Student: The target is a nucleotidyltransferase family protein from Gemmatimonadales: MHRDVPILAQDFRDFIASLEAHQVVSILVGGFALGYHGVVRATSDIDFLYDRSPKNVSRLCSALTEFGAPPHVIDPEFMQHADAITMIGQPPLRIDLLASISGVSFSEVRAGALSVEVDGHPLLVIGLAALKTNKAATDRVKDREDLRRLEAVRE

The starting nanobody, numbered sequentially along its chain, is: DVQLVESGGGLVNPGGSLRLSCAASGRTVSDYSMGWFRQAPGKEREFVVAIGRDGYIYDAVSLEGRFTISRDNAKNTVYLQINSLRPEDTAVYYCASGKRLMYLYSGEPSPNNYWGQGTLVTVSS

Predicted complex (target, then binder):
Amino acid sequence: MHRDVPILAQDFRDFIASLEAHQVVSILVGGFALGYHGVVRATSDIDFLYDRSPKNVSRLCSALTEFGAPPHVIDPEFMQHADAITMIGQPPLRIDLLASISGVSFSEVRAGALSVEVDGHPLLVIGLAALKTNKAATDRVKDREDLRRLEAVRE
Amino acid sequence: DVQLVESGGGLVNPGGSLRLSCAASGRTVSDYSMGWFRQAPGKEREFVVAIGRDGYIYDAVSLEGRFTISRDNAKNTVYLQINSLRPEDTAVYYCASGKRLMYLYSGEPSPNNYWGQGTLVTVSS
Repeated sequence: MHRDVPILAQDFRDFIASLEAHQVVSILVGGFALGYHGVVRATSDIDFLYDRSPKNVSRLCSALTEFGAPPHVIDPEFMQHADAITMIGQPPLRIDLLASISGVSFSEVRAGALSVEVDGHPLLVIGLAALKTNKAATDRVKDREDLRRLEAVRE
Repeated sequence: DVQLVESGGGLVNPGGSLRLSCAASGRTVSDYSMGWFRQAPGKEREFVVAIGRDGYIYDAVSLEGRFTISRDNAKNTVYLQINSLRPEDTAVYYCASGKRLMYLYSGEPSPNNYWGQGTLVTVSS
């Protein structure tokens, strides 16, 4: 079986390399994750769900520092809160770091995650079941459309 | 040291075209993001177009695709092709280089961003 892999901008590939170099526990979610499940659409940001334990947040902050993120977005106390959203850059080159997503826990997403490689670096991607649950729990028009398309993909 | 030297500016008629050059030294243009900005008199510097290491190009939607960036790795040079010139395009054009495309075009501070001295483009009215 051959799937089209999403084309990632260089900044996003560099960020994935930085996450791996610093042993950050994170999982690709959102629009770019759709591409790994056969649903292709334009997307302007890349979304990562991260484990918000203090040790992992410390590693994430180190990865952000190496990547060159602005110091004002690097806030380890804030990033440990379940509602934290950290945004770096602007569309179409924006990175979103999410402490949580709707409808699923980090452990649920992690348990079903797929492992892929980007430029030889491992990357976890949200699995199909958790992705459907996440999209079903949101109330945006694009998320309902994404869910309909995901349900057309084989189980 | 990193140096970026723009050239090719001048006086042009409305509807004309112009190609600006940015010769880089101390930095290989294919290893960094490269971009063009402009500043009209009395206005803030604004983003025009940029190209990432992988060739991904981002341009300002308001400029309607009239500005095209290209890169010649053998000459370590980037170009800005400006078509269908309008009097509103009169500005000093700056070449810029940065590690991340996202920080280059957004204007966020970065220690690896370098700027040229600029080249003036004047479009007669």

Tutor: All structures and binding outcomes here are computed predictions, not assay measurements.

Student: True or false: alanine in place of the binder's Asn113 strengthens binding.

Tutor: False; predicted binding is essentially unchanged. Neither side chain makes steady contact with the target from this CDR3 position, so there is apparently little to gain or lose. The starting design remains our reference, the best so far.

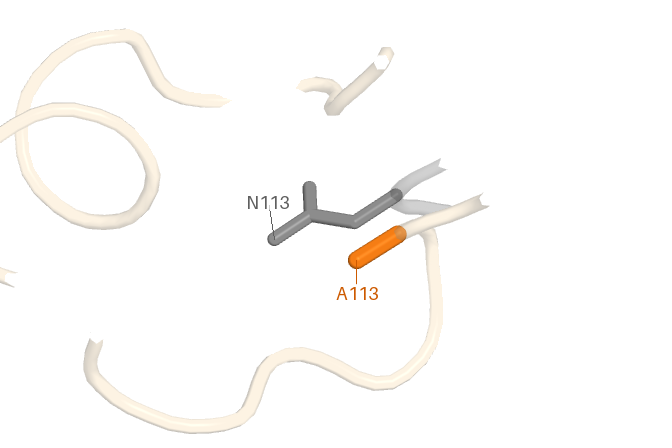
Alanine in place of Asn113, with the old side chain gray and the new one orange; target residues, blue in close-ups, are too distant to appear. Here and below, any dashes link polar atoms that lie close in one sampled model; a bond that most other predictions lack is treated as absent in the text.

Student: Is phenylalanine in place of Tyr105 harmful or helpful?

Tutor: Neither, the predictions suggest. This CDR3 tyrosine lies against the target's Gln90, Pro92 and Leu93, hydrogen bonding to the backbone of Gln90 and Pro91. Phenylalanine keeps the Pro92 contact and bonds to Gln90 through its own backbone. The binder's Tyr58 now reaches Leu93, and its Tyr103 bonds to the target's backbone at Gly68 and Ala69, perhaps offsetting the losses. The reference stays.

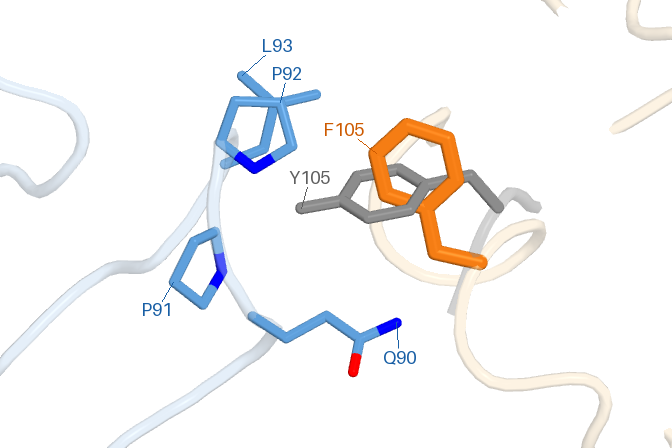
Phenylalanine in place of Tyr105, beside the target's Gln90, Pro91, Pro92 and Leu93.

Student: If we introduce proline in place of Asp54, should we expect the binder to improve?

Tutor: No, expect a decline. In CDR2, the aspartate rests against the target's Gln10, hydrogen bonds to its backbone and forms a salt bridge with Arg13. The proline design cannot be placed reliably on the target. Proline removes the charge and constrains the backbone, and either could contribute, so we keep aspartate.

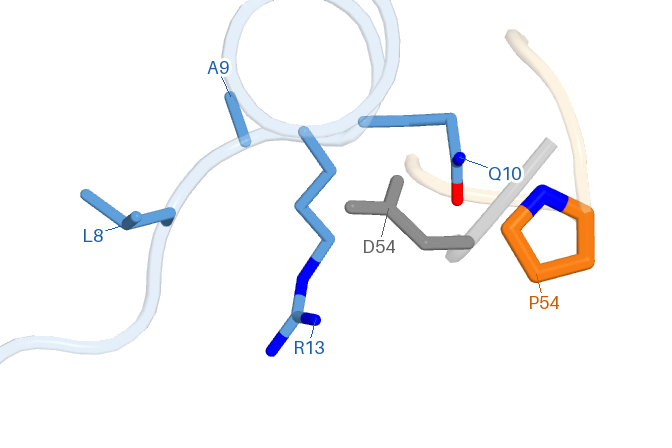
Proline in place of Asp54, near the target's Leu8, Ala9, Gln10 and Arg13.

Student: Is lysine in place of Arg100 something I'd regret ordering, binding-wise?

Tutor: Probably; predicted binding gets worse. This CDR3 arginine touches the target's Asp11, Asp14 and Phe67, forming a salt bridge with Asp14 and a hydrogen bond to the Phe67 backbone. Lysine only rests against Phe67, and new contacts elsewhere apparently don't compensate. Positive charge alone doesn't seem to reproduce what arginine does, and arginine stays.

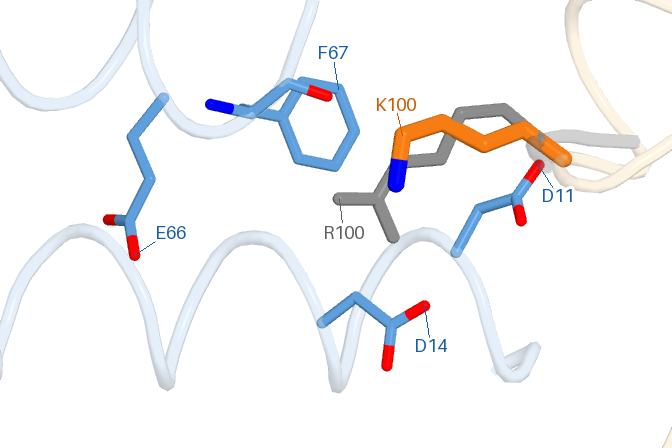
Lysine in place of Arg100, with the target's Asp11, Asp14, Glu66 and Phe67.

Student: True or false: glycine in place of Tyr103 strengthens binding.

Tutor: False; binding is predicted to weaken. This CDR3 ring covers the target's Phe67, Gly68, Ala69, Pro70 and Ile88, a largely nonpolar patch. With glycine, no dependable binding arrangement emerges. Removing the side chain probably leaves that patch uncovered and loosens the loop, so the mutation is dropped.

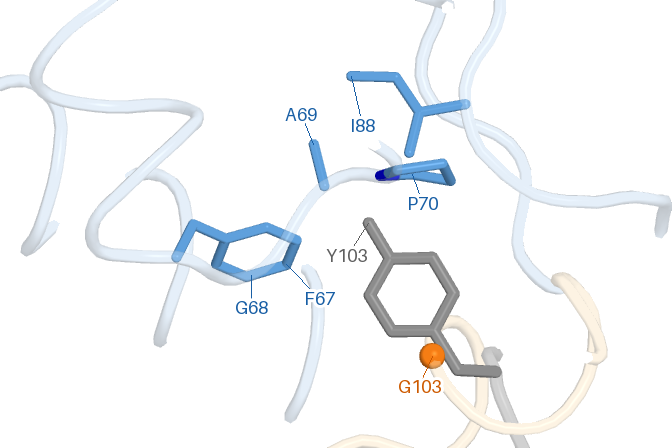
Glycine in place of Tyr103, facing the target's Phe67 to Pro70 and Ile88.

Student: Is aspartate in place of Arg100 harmful or helpful?

Tutor: Very harmful, according to the predictions, and the binder's position becomes uncertain. Where arginine pairs with the target's Asp14, aspartate would bring a negative charge toward both Asp14 and Asp11. Repulsion plausibly explains why it fares worse than lysine. The reference is unchanged.

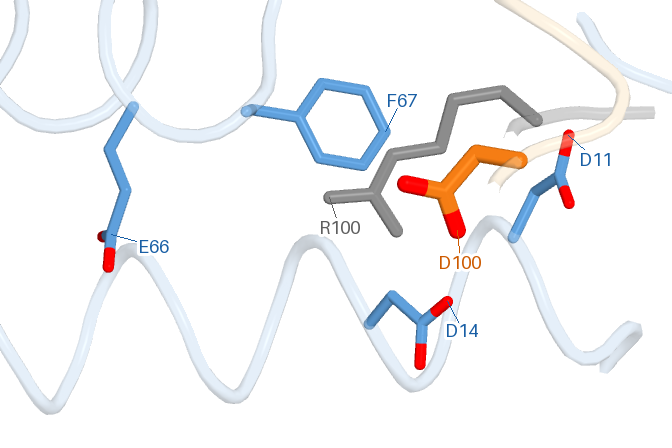
Aspartate in place of Arg100, with the target's Asp11, Asp14, Glu66 and Phe67.

Student: With serine in place of Met102, should we expect an improvement?

Tutor: No, expect a steep decline. This CDR3 methionine nestles among the target's Asp11, Phe67, Leu93 and Ile95, while its backbone hydrogen bonds to Asp11. The serine design has no trustworthy fit. A short, polar side chain probably cannot fill that mostly greasy space, so methionine stays.

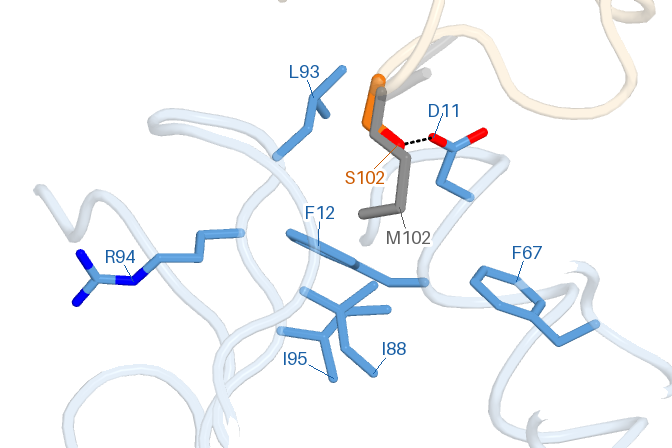
Serine in place of Met102, among the target's Asp11, Phe67, Ile88, Leu93 and Ile95.

Student: Would I regret ordering arginine in place of Tyr56?

Tutor: No, it improves predicted binding. This CDR2 tyrosine only grazes the target's Pro92, whereas arginine lies against Ile7 and hydrogen bonds to the Leu8 backbone. The binder's Tyr58 also gains contact with Leu93, and its Glu108 with Pro70. These additions seem to outweigh having a like charge near the target's Arg13. This design becomes the reference, and Arg56 is carried forward.

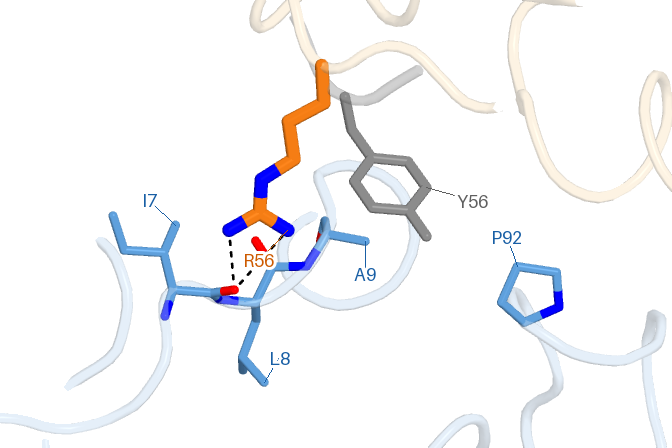
Arginine in place of Tyr56, with the target's Ile7, Leu8, Ala9 and Pro92.

Student: True or false: aspartate in place of Tyr58 strengthens binding.

Tutor: False; modelled binding is weaker than the new reference's. From CDR2, the tyrosine leans on the target's Pro92 and Leu93, while aspartate merely brushes Ala9. A small, charged group is probably a poor substitute for a ring against those nonpolar residues. We keep tyrosine.

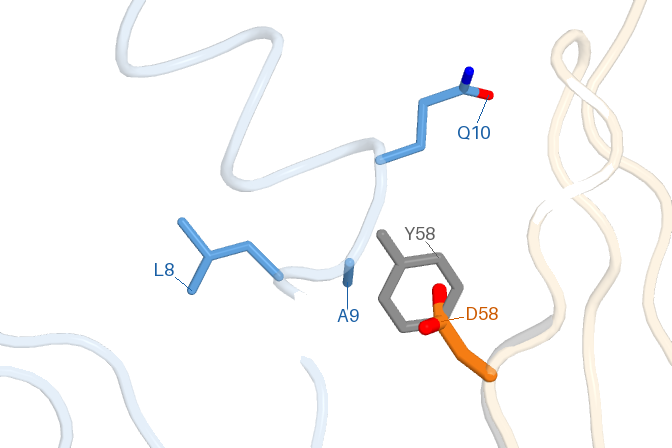
Aspartate in place of Tyr58, with the old binder laid onto the new pose, near the target's Leu8, Ala9 and Gln10.

Student: Is asparagine in place of Arg100 harmful or helpful?

Tutor: Neither, by prediction. Asparagine still touches the target's Phe67 but gives up the bond to its backbone and the Asp14 salt bridge. The binder's Asp54 also loses its pairing with Arg13, while its Ser110 gains a hydrogen bond to the target's Gly68 backbone. So positive charge at 100 seems dispensable in this reference. The contacts don't clearly explain why asparagine is tolerated when lysine, in the earlier reference, is not. Arginine stays.

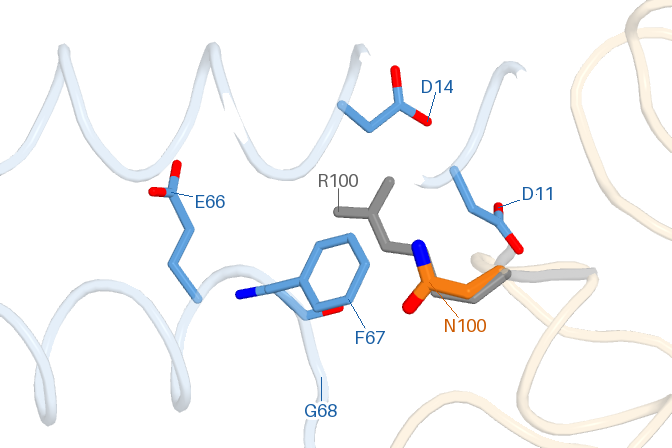
Asparagine in place of Arg100, with the target's Asp11, Asp14, Glu66, Phe67 and Gly68.

Student: If we introduce valine in place of Met102, should we expect better binding?

Tutor: No, expect a large drop. In this reference, methionine reaches the target's Ile88 as well as Asp11, Phe67, Leu93 and Ile95. Valine, like serine, leaves the binding arrangement uncertain. Being hydrophobic is apparently not enough: both replacements are short, suggesting that methionine's length and flexibility matter. We retain it.

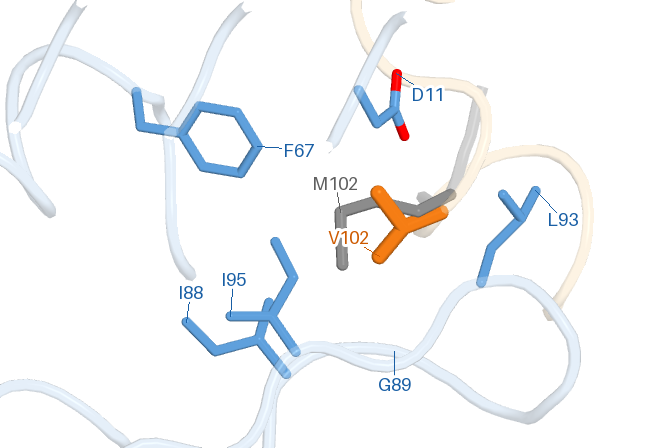
Valine in place of Met102, among the target's Asp11, Phe67, Ile88, Leu93 and Ile95.

Student: Is arginine in place of Ser106 an order I'd regret?

Tutor: Probably; predicted binding gets much worse. This CDR3 serine sits against the target's Gly89 and Gln90. Arginine keeps only Gln90, and the binder's Glu108 loses touch with the target's Pro70. A bulky side chain may disturb the close fit, though these modest changes don't fully explain so large a decline. Serine stays.

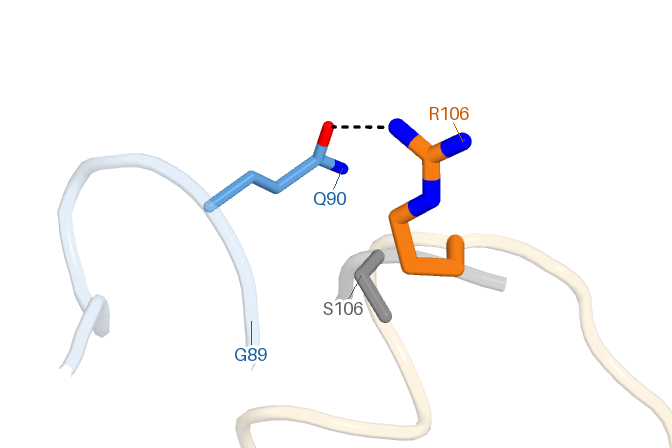
Arginine in place of Ser106, beside the target's Gly89 and Gln90.

Student: True or false: asparagine in place of Arg53 strengthens binding.

Tutor: False; computed binding gets weaker. This CDR2 arginine lies along the target's Gln10 and forms a salt bridge with Asp14. Asparagine, shorter and neutral, hardly reaches Gln10 and loses the bridge. Length and charge may both count here, and the reference holds.

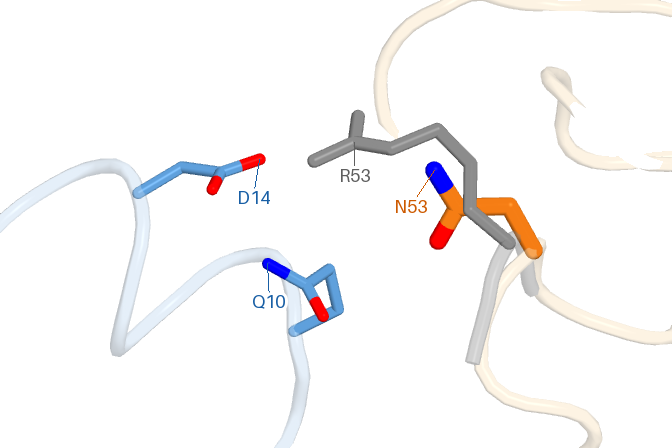
Asparagine in place of Arg53, with the target's Gln10 and Asp14.

Student: Is arginine in place of Lys99 harmful or helpful?

Tutor: Neither, as modelled. Both side chains only skim the target's Asp11 from CDR3, so exchanging one positive residue for another seems to matter little. The binder's Asp54 loses its salt bridge with the target's Arg13, again with no clear net cost. We keep lysine.

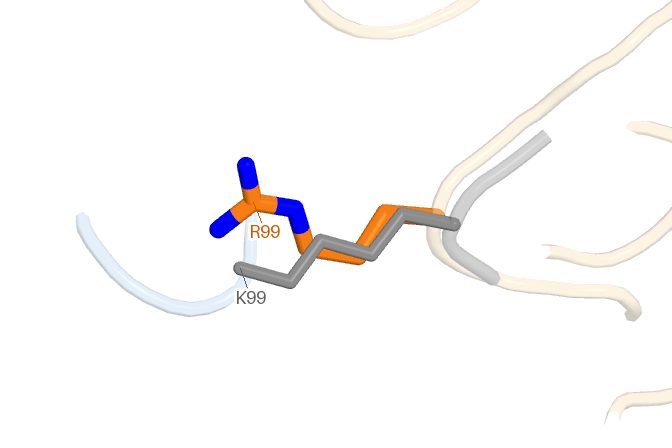
Arginine in place of Lys99, with no target residue near enough to be drawn.

Student: If we introduce phenylalanine in place of Tyr103, should we expect the binder to improve?

Tutor: Yes, a large improvement is expected. Phenylalanine covers the same target residues, Phe67 through Pro70 and Ile88. The binder's Ser110 gains a hydrogen bond to the Gly68 backbone and its Pro111 meets Pro71, while its Asp54 loses the Arg13 salt bridge. Taken with the glycine result, this suggests the patch favors a ring without a hydroxyl, which can be costly to bury. Shedding it may also let CDR3 settle closer. This design becomes the reference.

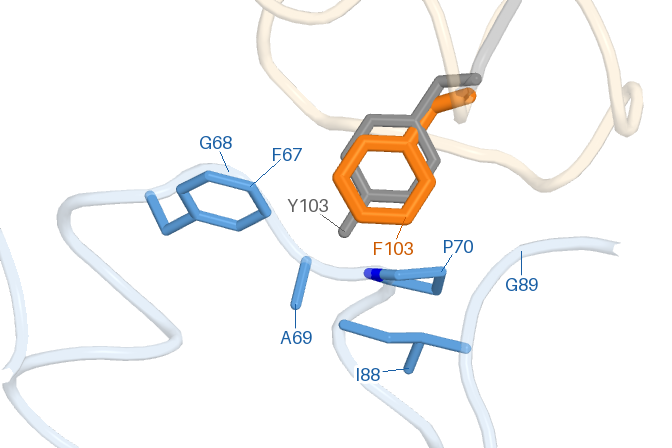
Phenylalanine in place of Tyr103, against the target's Phe67 to Pro70, Ile88 and Gly89.

Student: Which design is best overall?

Tutor: The one with arginine in place of Tyr56 and phenylalanine in place of Tyr103. Its predicted binding is far better than the starting design's, and its interface is modelled confidently, although Arg56's earlier contacts are no longer evident. Its sequence is: DVQLVESGGGLVNPGGSLRLSCAASGRTVSDYSMGWFRQAPGKEREFVVAIGRDGRIYDAVSLEGRFTISRDNAKNTVYLQINSLRPEDTAVYYCASGKRLMFLYSGEPSPNNYWGQGTLVTVSS

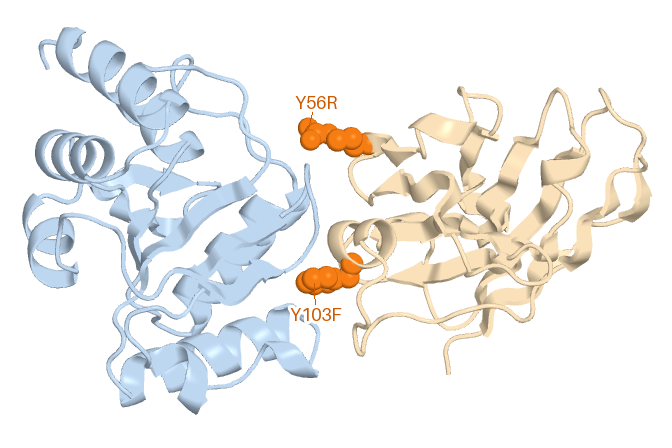
The final complex, with the target pale blue, the binder pale orange and the side chains that differ from the start as orange spheres.

Student: So what does this target want from a binder?

Tutor: The predictions favor a hydrophobic center in CDR3: long, flexible methionine at 102, reaching the target's Phe67, Ile88, Leu93 and Ile95, and phenylalanine at 103, over Phe67 to Pro70. The backbone at binder positions 101 and 102 bonds to the target's Asp11. Along the target's Gly89 to Leu93, they favor tyrosine at binder position 58, either tyrosine or phenylalanine at 105, and small serine at 106.

Facing the target's Asp14, arginine is preferred at 53, while 100 accepts arginine or, in the one setting tried, asparagine. Arginine is favored over tyrosine at 56, and positions 99 and 113 tolerate the mutations tried. The predictions argue against short side chains at 102, glycine at 103, aspartate at 58 or 100, lysine at 100, asparagine at 53, proline at 54 and bulky arginine at 106.